The target is a heme-degrading domain-containing protein from Bacillota: MDKHQVIQDEQKVVFNEFTHELGFKIAQRIIEKVKERQLKSVGVRILFDDLLVFQYLMDGKSEDNWLKRKEKTVLDSGHSSLYVFFHQEDYKDWLNDEQYAVCGGGFPIIINDEVRGVIGVSGLKHDEDHALLTETVREFI

The starting antibody Fv, with VH and VL each numbered sequentially: VH: EVQLVESGGGLVQPGGSLRLSCAASGFILINSYMNWVRQAPGKGLEWVSWISGRKGTTYYADSVKGRFTISRDNAKNSLSLQMNSLRDEDTAVYYCARSMHTEGSRTVSVWGQGTTVTVSS VL: DIQMTQSPSSVSASVGDRVTITCRASQGIDDKLAWYQQKPGKAPKFLIYAASYLYSGVPSRFSGSGSGTDFTLTISSLQPEDFATYYCLQSYDDAYTFGGGTKVEIK

Modelled complex:
Amino acid sequence: MDKHQVIQDEQKVVFNEFTHELGFKIAQRIIEKVKERQLKSVGVRILFDDLLVFQYLMDGKSEDNWLKRKEKTVLDSGHSSLYVFFHQEDYKDWLNDEQYAVCGGGFPIIINDEVRGVIGVSGLKHDEDHALLTETVREFI
Amino acid sequence: EVQLVESGGGLVQPGGSLRLSCAASGFILINSYMNWVRQAPGKGLEWVSWISGRKGTTYYADSVKGRFTISRDNAKNSLSLQMNSLRDEDTAVYYCARSMHTEGSRTVSVWGQGTTVTVSS
Amino acid sequence: DIQMTQSPSSVSASVGDRVTITCRASQGIDDKLAWYQQKPGKAPKFLIYAASYLYSGVPSRFSGSGSGTDFTLTISSLQPEDFATYYCLQSYDDAYTFGGGTKVEIK
């Protein structure tokens, strides 16, 4: 995963529309993939139009603060949290601020070039969180 | 511009007390883990303590536990280290330092220039 | 506490040389390792976090690698300004520990 691939993900992983039910199906699919691949437990969080649609923490996940930090990072930057990671020089001091997560696993729900919400995954290595998230969303768009 | 400026160092007798301060500017202190790290003359770095952001949880190296207290004053955007029952081995330059914080990595990132504490009879 | 053993304790090298510094943890620490540079009379400067990620503004000639117990800092082509002491730091547990340092001296 490199800087160019993250930019492509943001350009291609976009929605014509998003519903709460679609969000729930995406989250279920993420969890299924984690189980199928025998990965570490993850948390999944989805915010749309300022409403918490879904948050689920698999057994073994005891904290949700990284999901919330990834969410804030996406909302405040307008980009995925992995994009922010590769463009740290543009996000003055966010790496040092515990309100943010300068690491992959947060991704914007983009409709008509607007950020309408956030899908977050936490529990794997940060680039793997991003990859699992975007790979799964591609199955639904 | 992010800056950390330590003060309060000086000469003190063994068994005495001293309070170090660290003025932070360019960021809101409560949004960061903060640290004290020290370096004895001619020696390596030794981590002393951290305090978490909004929760205010504290943790100490065994060598100072029970004698040192880390705290912050959010109104003044400043960090403090209260040092009691000082010993000769506490002689060092004391650095105030800010943590970086991302999933899977929390460590010391931004450093002040240090203040010198000398414990000598 | 987790012990960090850093080697060598010093190295003498010429400008343009490749310099490698190692750090070994007494137990697995995943990638929870950072590297610092310190020049005499100055505060340490943050170089690398999570074993391999360069902090903002750090020259690309610096690189880090490793996971688990064995970690390496590499300077691909030593410059005059790289003459300094280098420290590793583990932050795997709540009690952070530095390595003993490696002094890089120019011949």

Every structure and binding outcome here comes from computational prediction, not measurement.

VH H101, in CDR-H3, rests against the target's W66 and hydrogen bonds to its R69 and L95 backbone. Does VH H101F improve, impair or maintain binding?

It likely impairs binding severely, and no reliable pose emerges. Phenylalanine keeps a ring but lacks histidine's nitrogens, so the lost bond to target R69 may matter.

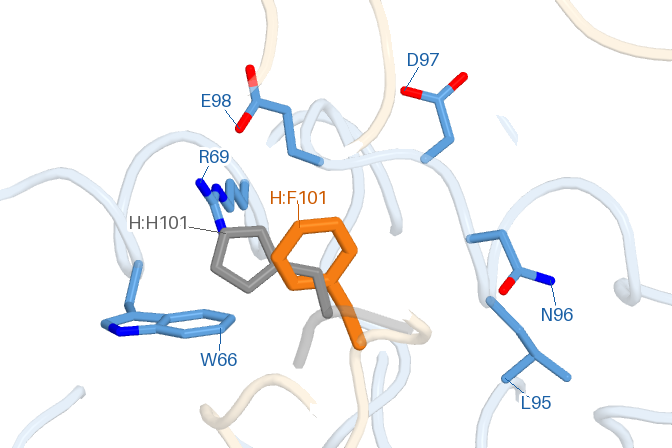
VH H101F is shown near target W66, R69 and L95, with the old side chain gray, the new one orange and target residues blue. In every panel, a dashed line is a polar contact in that particular model; the text goes by what most predictions agree on, which may be fewer bonds.

VL Y53, in CDR-L2, touches target F85 and hydrogen bonds to target H126. What is the expected effect of VL Y53I together with VH H101N?

Binding is expected to diminish greatly, with no convincing complex. Asparagine is polar but may lack histidine's reach and flat surface, though neither swap is isolated here.

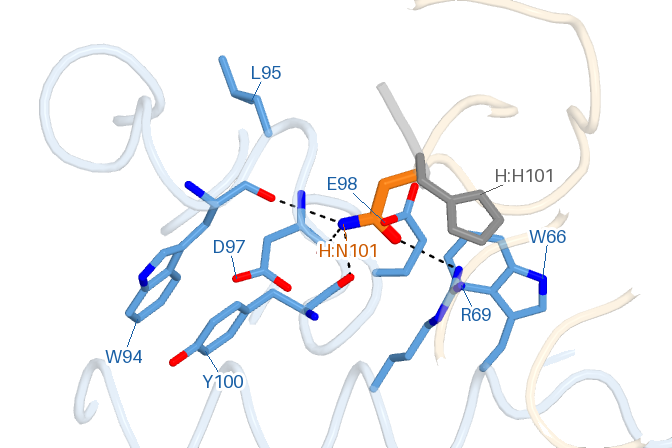
VH H101N is shown with target W66, R69 and L95.

VH S99 only grazes target N96. Would VH S99N, VH H101F and VL Y53N make a stronger or weaker binder?

The prediction is much weaker, without a dependable pose. VH H101F does this alone, so little can be said about its companions.

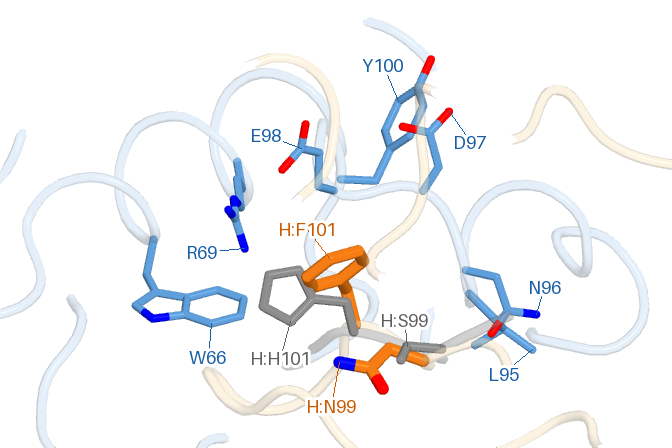
VH H101F and S99N appear beside target W66, R69 and N96.

VH Y33 lies against target E98. VH E103 touches target W66, bonds to target S122 and forms a salt bridge with target K70, despite the like charge of target D129 nearby. Do VH Y33R and E103Y improve, impair or maintain binding?

They likely impair it severely, leaving the pose uncertain. Losing the salt bridge is one plausible cause, but either swap could be responsible.

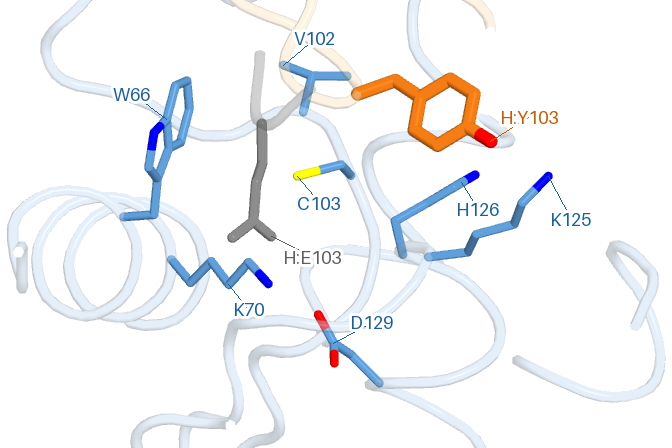
VH E103Y is overlaid on the parent's pose near target W66, K70 and D129.

VH T102 touches target L95, while VH S109 hydrogen bonds to target N96, which VH S99 skims. What should we expect from VH S99T, T102F and S109L?

Predicted binding falls sharply, and the antibody cannot be placed reliably. Leucine cannot replace serine's side-chain hydrogen bond, which may contribute.

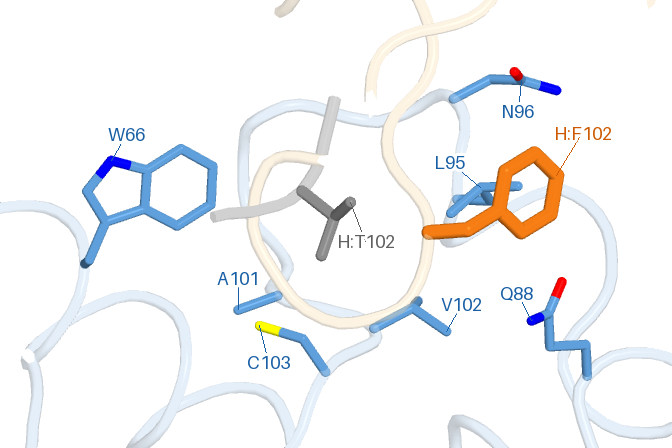
VH T102F is overlaid on the parent's pose near target L95, V102 and C103.

Would VH T102F alone, replacing that small contact with target L95, make a stronger or weaker binder?

It is predicted to be stronger, and this design becomes the parent sequence. The ring reaches target F85, L95, V102, C103 and H126. VH E103 trades its bonds to target K70 and S122 for one to the target's H126 backbone, and VL D31 pairs with target K125. Covering this largely nonpolar patch probably helps. The previous design's trouble therefore seems to involve its other swaps.

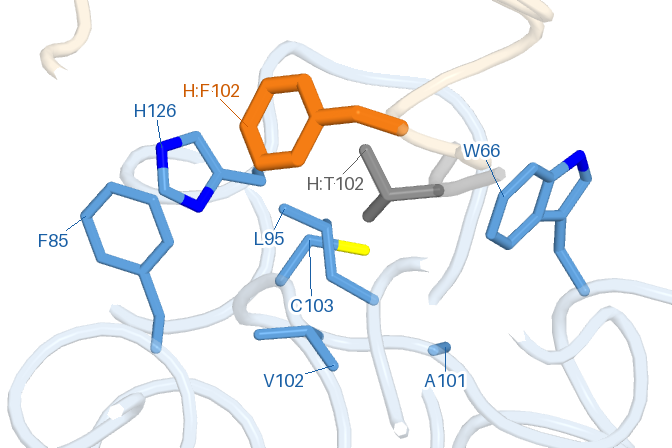
VH T102F is shown among target F85, L95, V102, C103 and H126.

VH R98 forms a salt bridge with target D93 and both touches and hydrogen bonds to target N96. Does VH R98Y improve, impair or maintain binding?

It likely impairs binding severely, with no trustworthy pose. A rigid ring may fit poorly where a flexible chain lies along target N96, and the charge pairing is also lost.

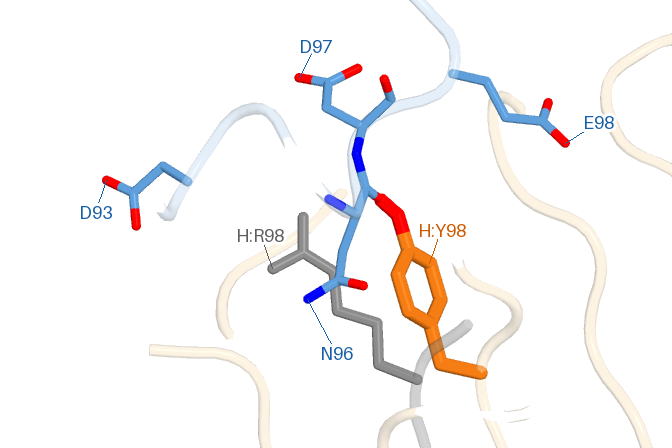
VH R98Y is shown beside target D93 and N96.

VH M100 leans on target L95, and VL Y53 meets target F85 and H126. What is the expected effect of VH M100I with VL Y53I?

They are expected to enhance binding, and both enter the parent sequence. The isoleucines keep the contacts with target L95 and F85, although the tyrosine's bond to target H126 goes. Target N96 gains contacts with VH S99 and H101 while losing bonds to VH R98 and VL Y55. Branched isoleucine may steady CDR-H3, but this design cannot apportion credit.

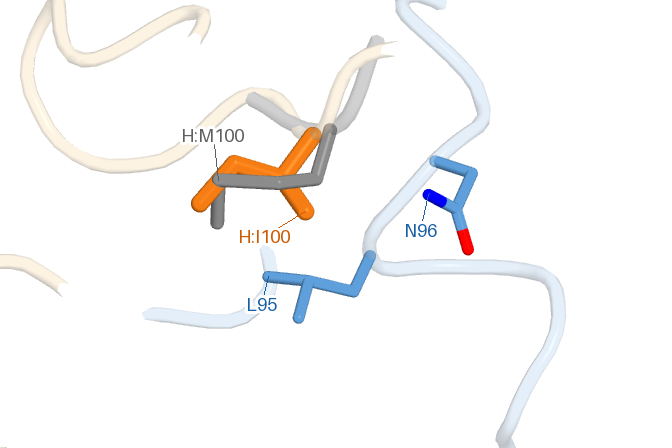
VH M100I is shown beside target L95 and N96.

VH I100 touches target L95, and VH F102 spans the patch around target F85 and C103. Would VH I100M and F102T make a stronger or weaker binder?

The modelled binder is much weaker, so the parent sequence stands. Both positions now touch only target L95. VH E103 regains its salt bridge with target K70, apparently too little to offset the lost packing.

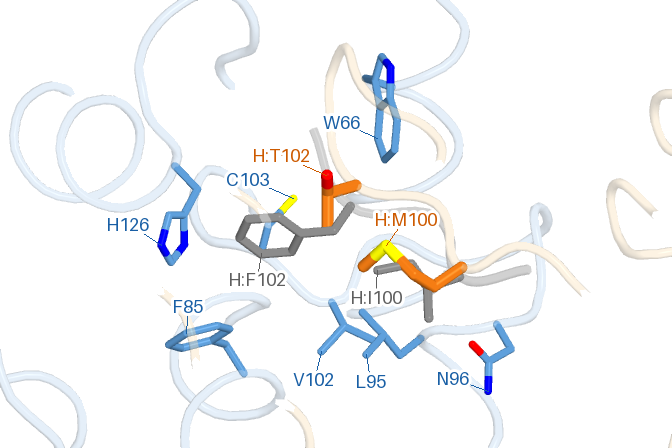
VH F102T and I100M appear with target F85, L95, C103 and H126.

VH N31 touches target D97 and Q99 and shares a backbone hydrogen bond with target E98. VH R98 pairs with target D93, and VL S56 brushes target E89. Do VH N31R, VH R98M and VL S56H improve, impair or maintain binding?

They likely maintain it, and are not carried forward. VH R31 keeps the backbone bond, VH M98 still lies along target N96, and VL H56 makes no lasting contact. VH F27 now meets target D93, N96 and D97, perhaps compensating for the missing salt bridge.

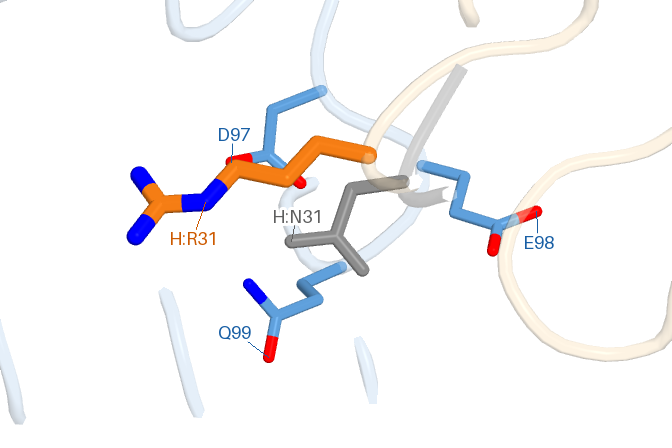
VH N31R is shown near target D97, E98 and Q99.

VH I100 sits against target L95. What is the expected effect of VH I100M alone?

It is expected to diminish binding, so isoleucine stays. Methionine touches target L95 and N96, but VH F102 loses the former and VH S99 and H101 lose the latter. In this parent sequence, isoleucine seems to position its neighbors better.

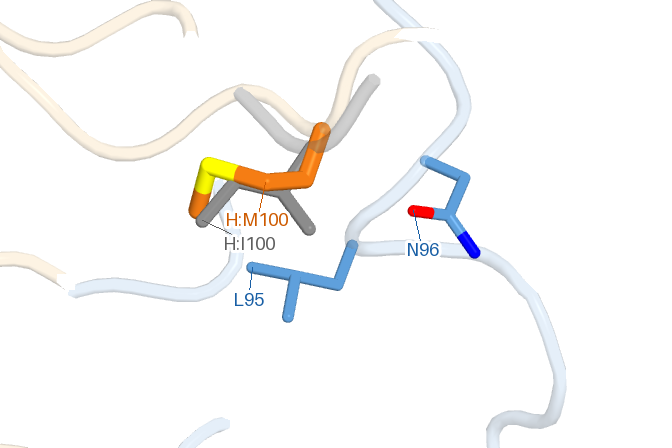
VH I100M is shown beside target L95 and N96.

VH G104 scarcely reaches target W66. Would VH G104N, combined with VH I100M and F102T, make a stronger or weaker binder?

The prediction is stronger, and all three enter the parent sequence. VH N104 hydrogen bonds to the target's H126 backbone, VH T102 touches target C103, and VH M100 keeps target L95. The other two swaps fare far worse without VH G104N, so it earns the credit, probably by offering another route to target H126.

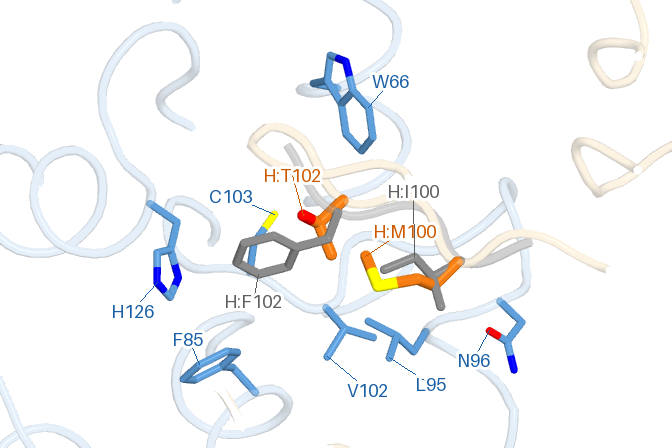
VH F102T and I100M appear with target L95, C103 and H126.

VH Y33 rests on target E98, and VH S99 lightly meets target N96. Do VH Y33R and S99N improve, impair or maintain binding?

They likely impair it severely, giving no credible pose, and are dropped. Both designs containing VH Y33R fare badly, suggesting that an opposite charge near target E98 cannot replace the ring's packing, though that swap is never tested alone.

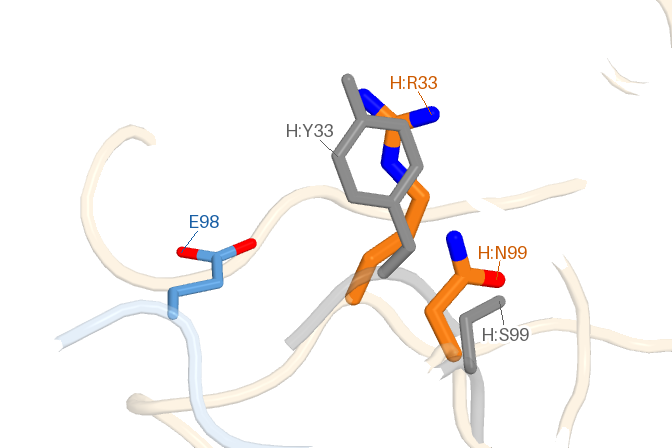
VH Y33R and S99N are shown with target E98.

VH N104 bonds to the target's H126 backbone. What should we expect from VH N104F?

It is expected to enhance binding, and is kept. The ring gives up the hydrogen bond and settles against target C103 and H126. VH F102 covers these residues in earlier designs, so the patch seems to welcome an aromatic ring from either position.

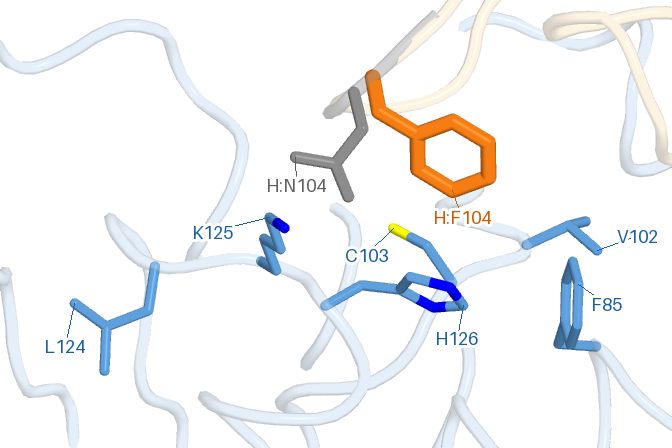
VH N104F is shown near target F85, C103 and H126.

This last design is the best overall, predicted to bind far better than the start while differing only by VH G104F and VL Y53I: VH: EVQLVESGGGLVQPGGSLRLSCAASGFILINSYMNWVRQAPGKGLEWVSWISGRKGTTYYADSVKGRFTISRDNAKNSLSLQMNSLRDEDTAVYYCARSMHTEFSRTVSVWGQGTTVTVSS VL: DIQMTQSPSSVSASVGDRVTITCRASQGIDDKLAWYQQKPGKAPKFLIYAASILYSGVPSRFSGSGSGTDFTLTISSLQPEDFATYYCLQSYDDAYTFGGGTKVEIK

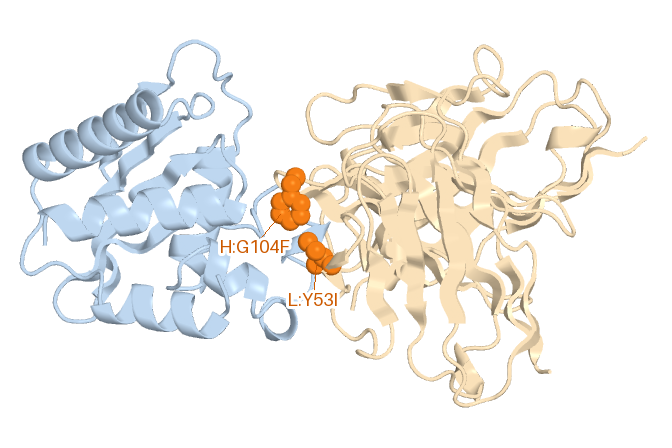
The final complex shows the target in pale blue and the binder in pale orange, with VH F104 and VL I53 as orange spheres.

The predictions favor an interface centered on CDR-H3, with an aromatic ring against target C103 and H126. The best design supplies it from VH 104, alongside methionine at VH 100 on target L95. When the ring comes from VH 102, isoleucine is preferred at VH 100. Isoleucine at VL 53 suffices to cover target F85.

They also favor keeping histidine at VH 101, by target W66 and R69, and a long, flexible side chain at VH 98, along target N96. Avoid phenylalanine at the first and tyrosine at the second. On the less certain evidence of combined swaps, keep the VH Y33 ring on target E98, the acidic VH E103 by target K70, and the small, polar VH S109 by target N96.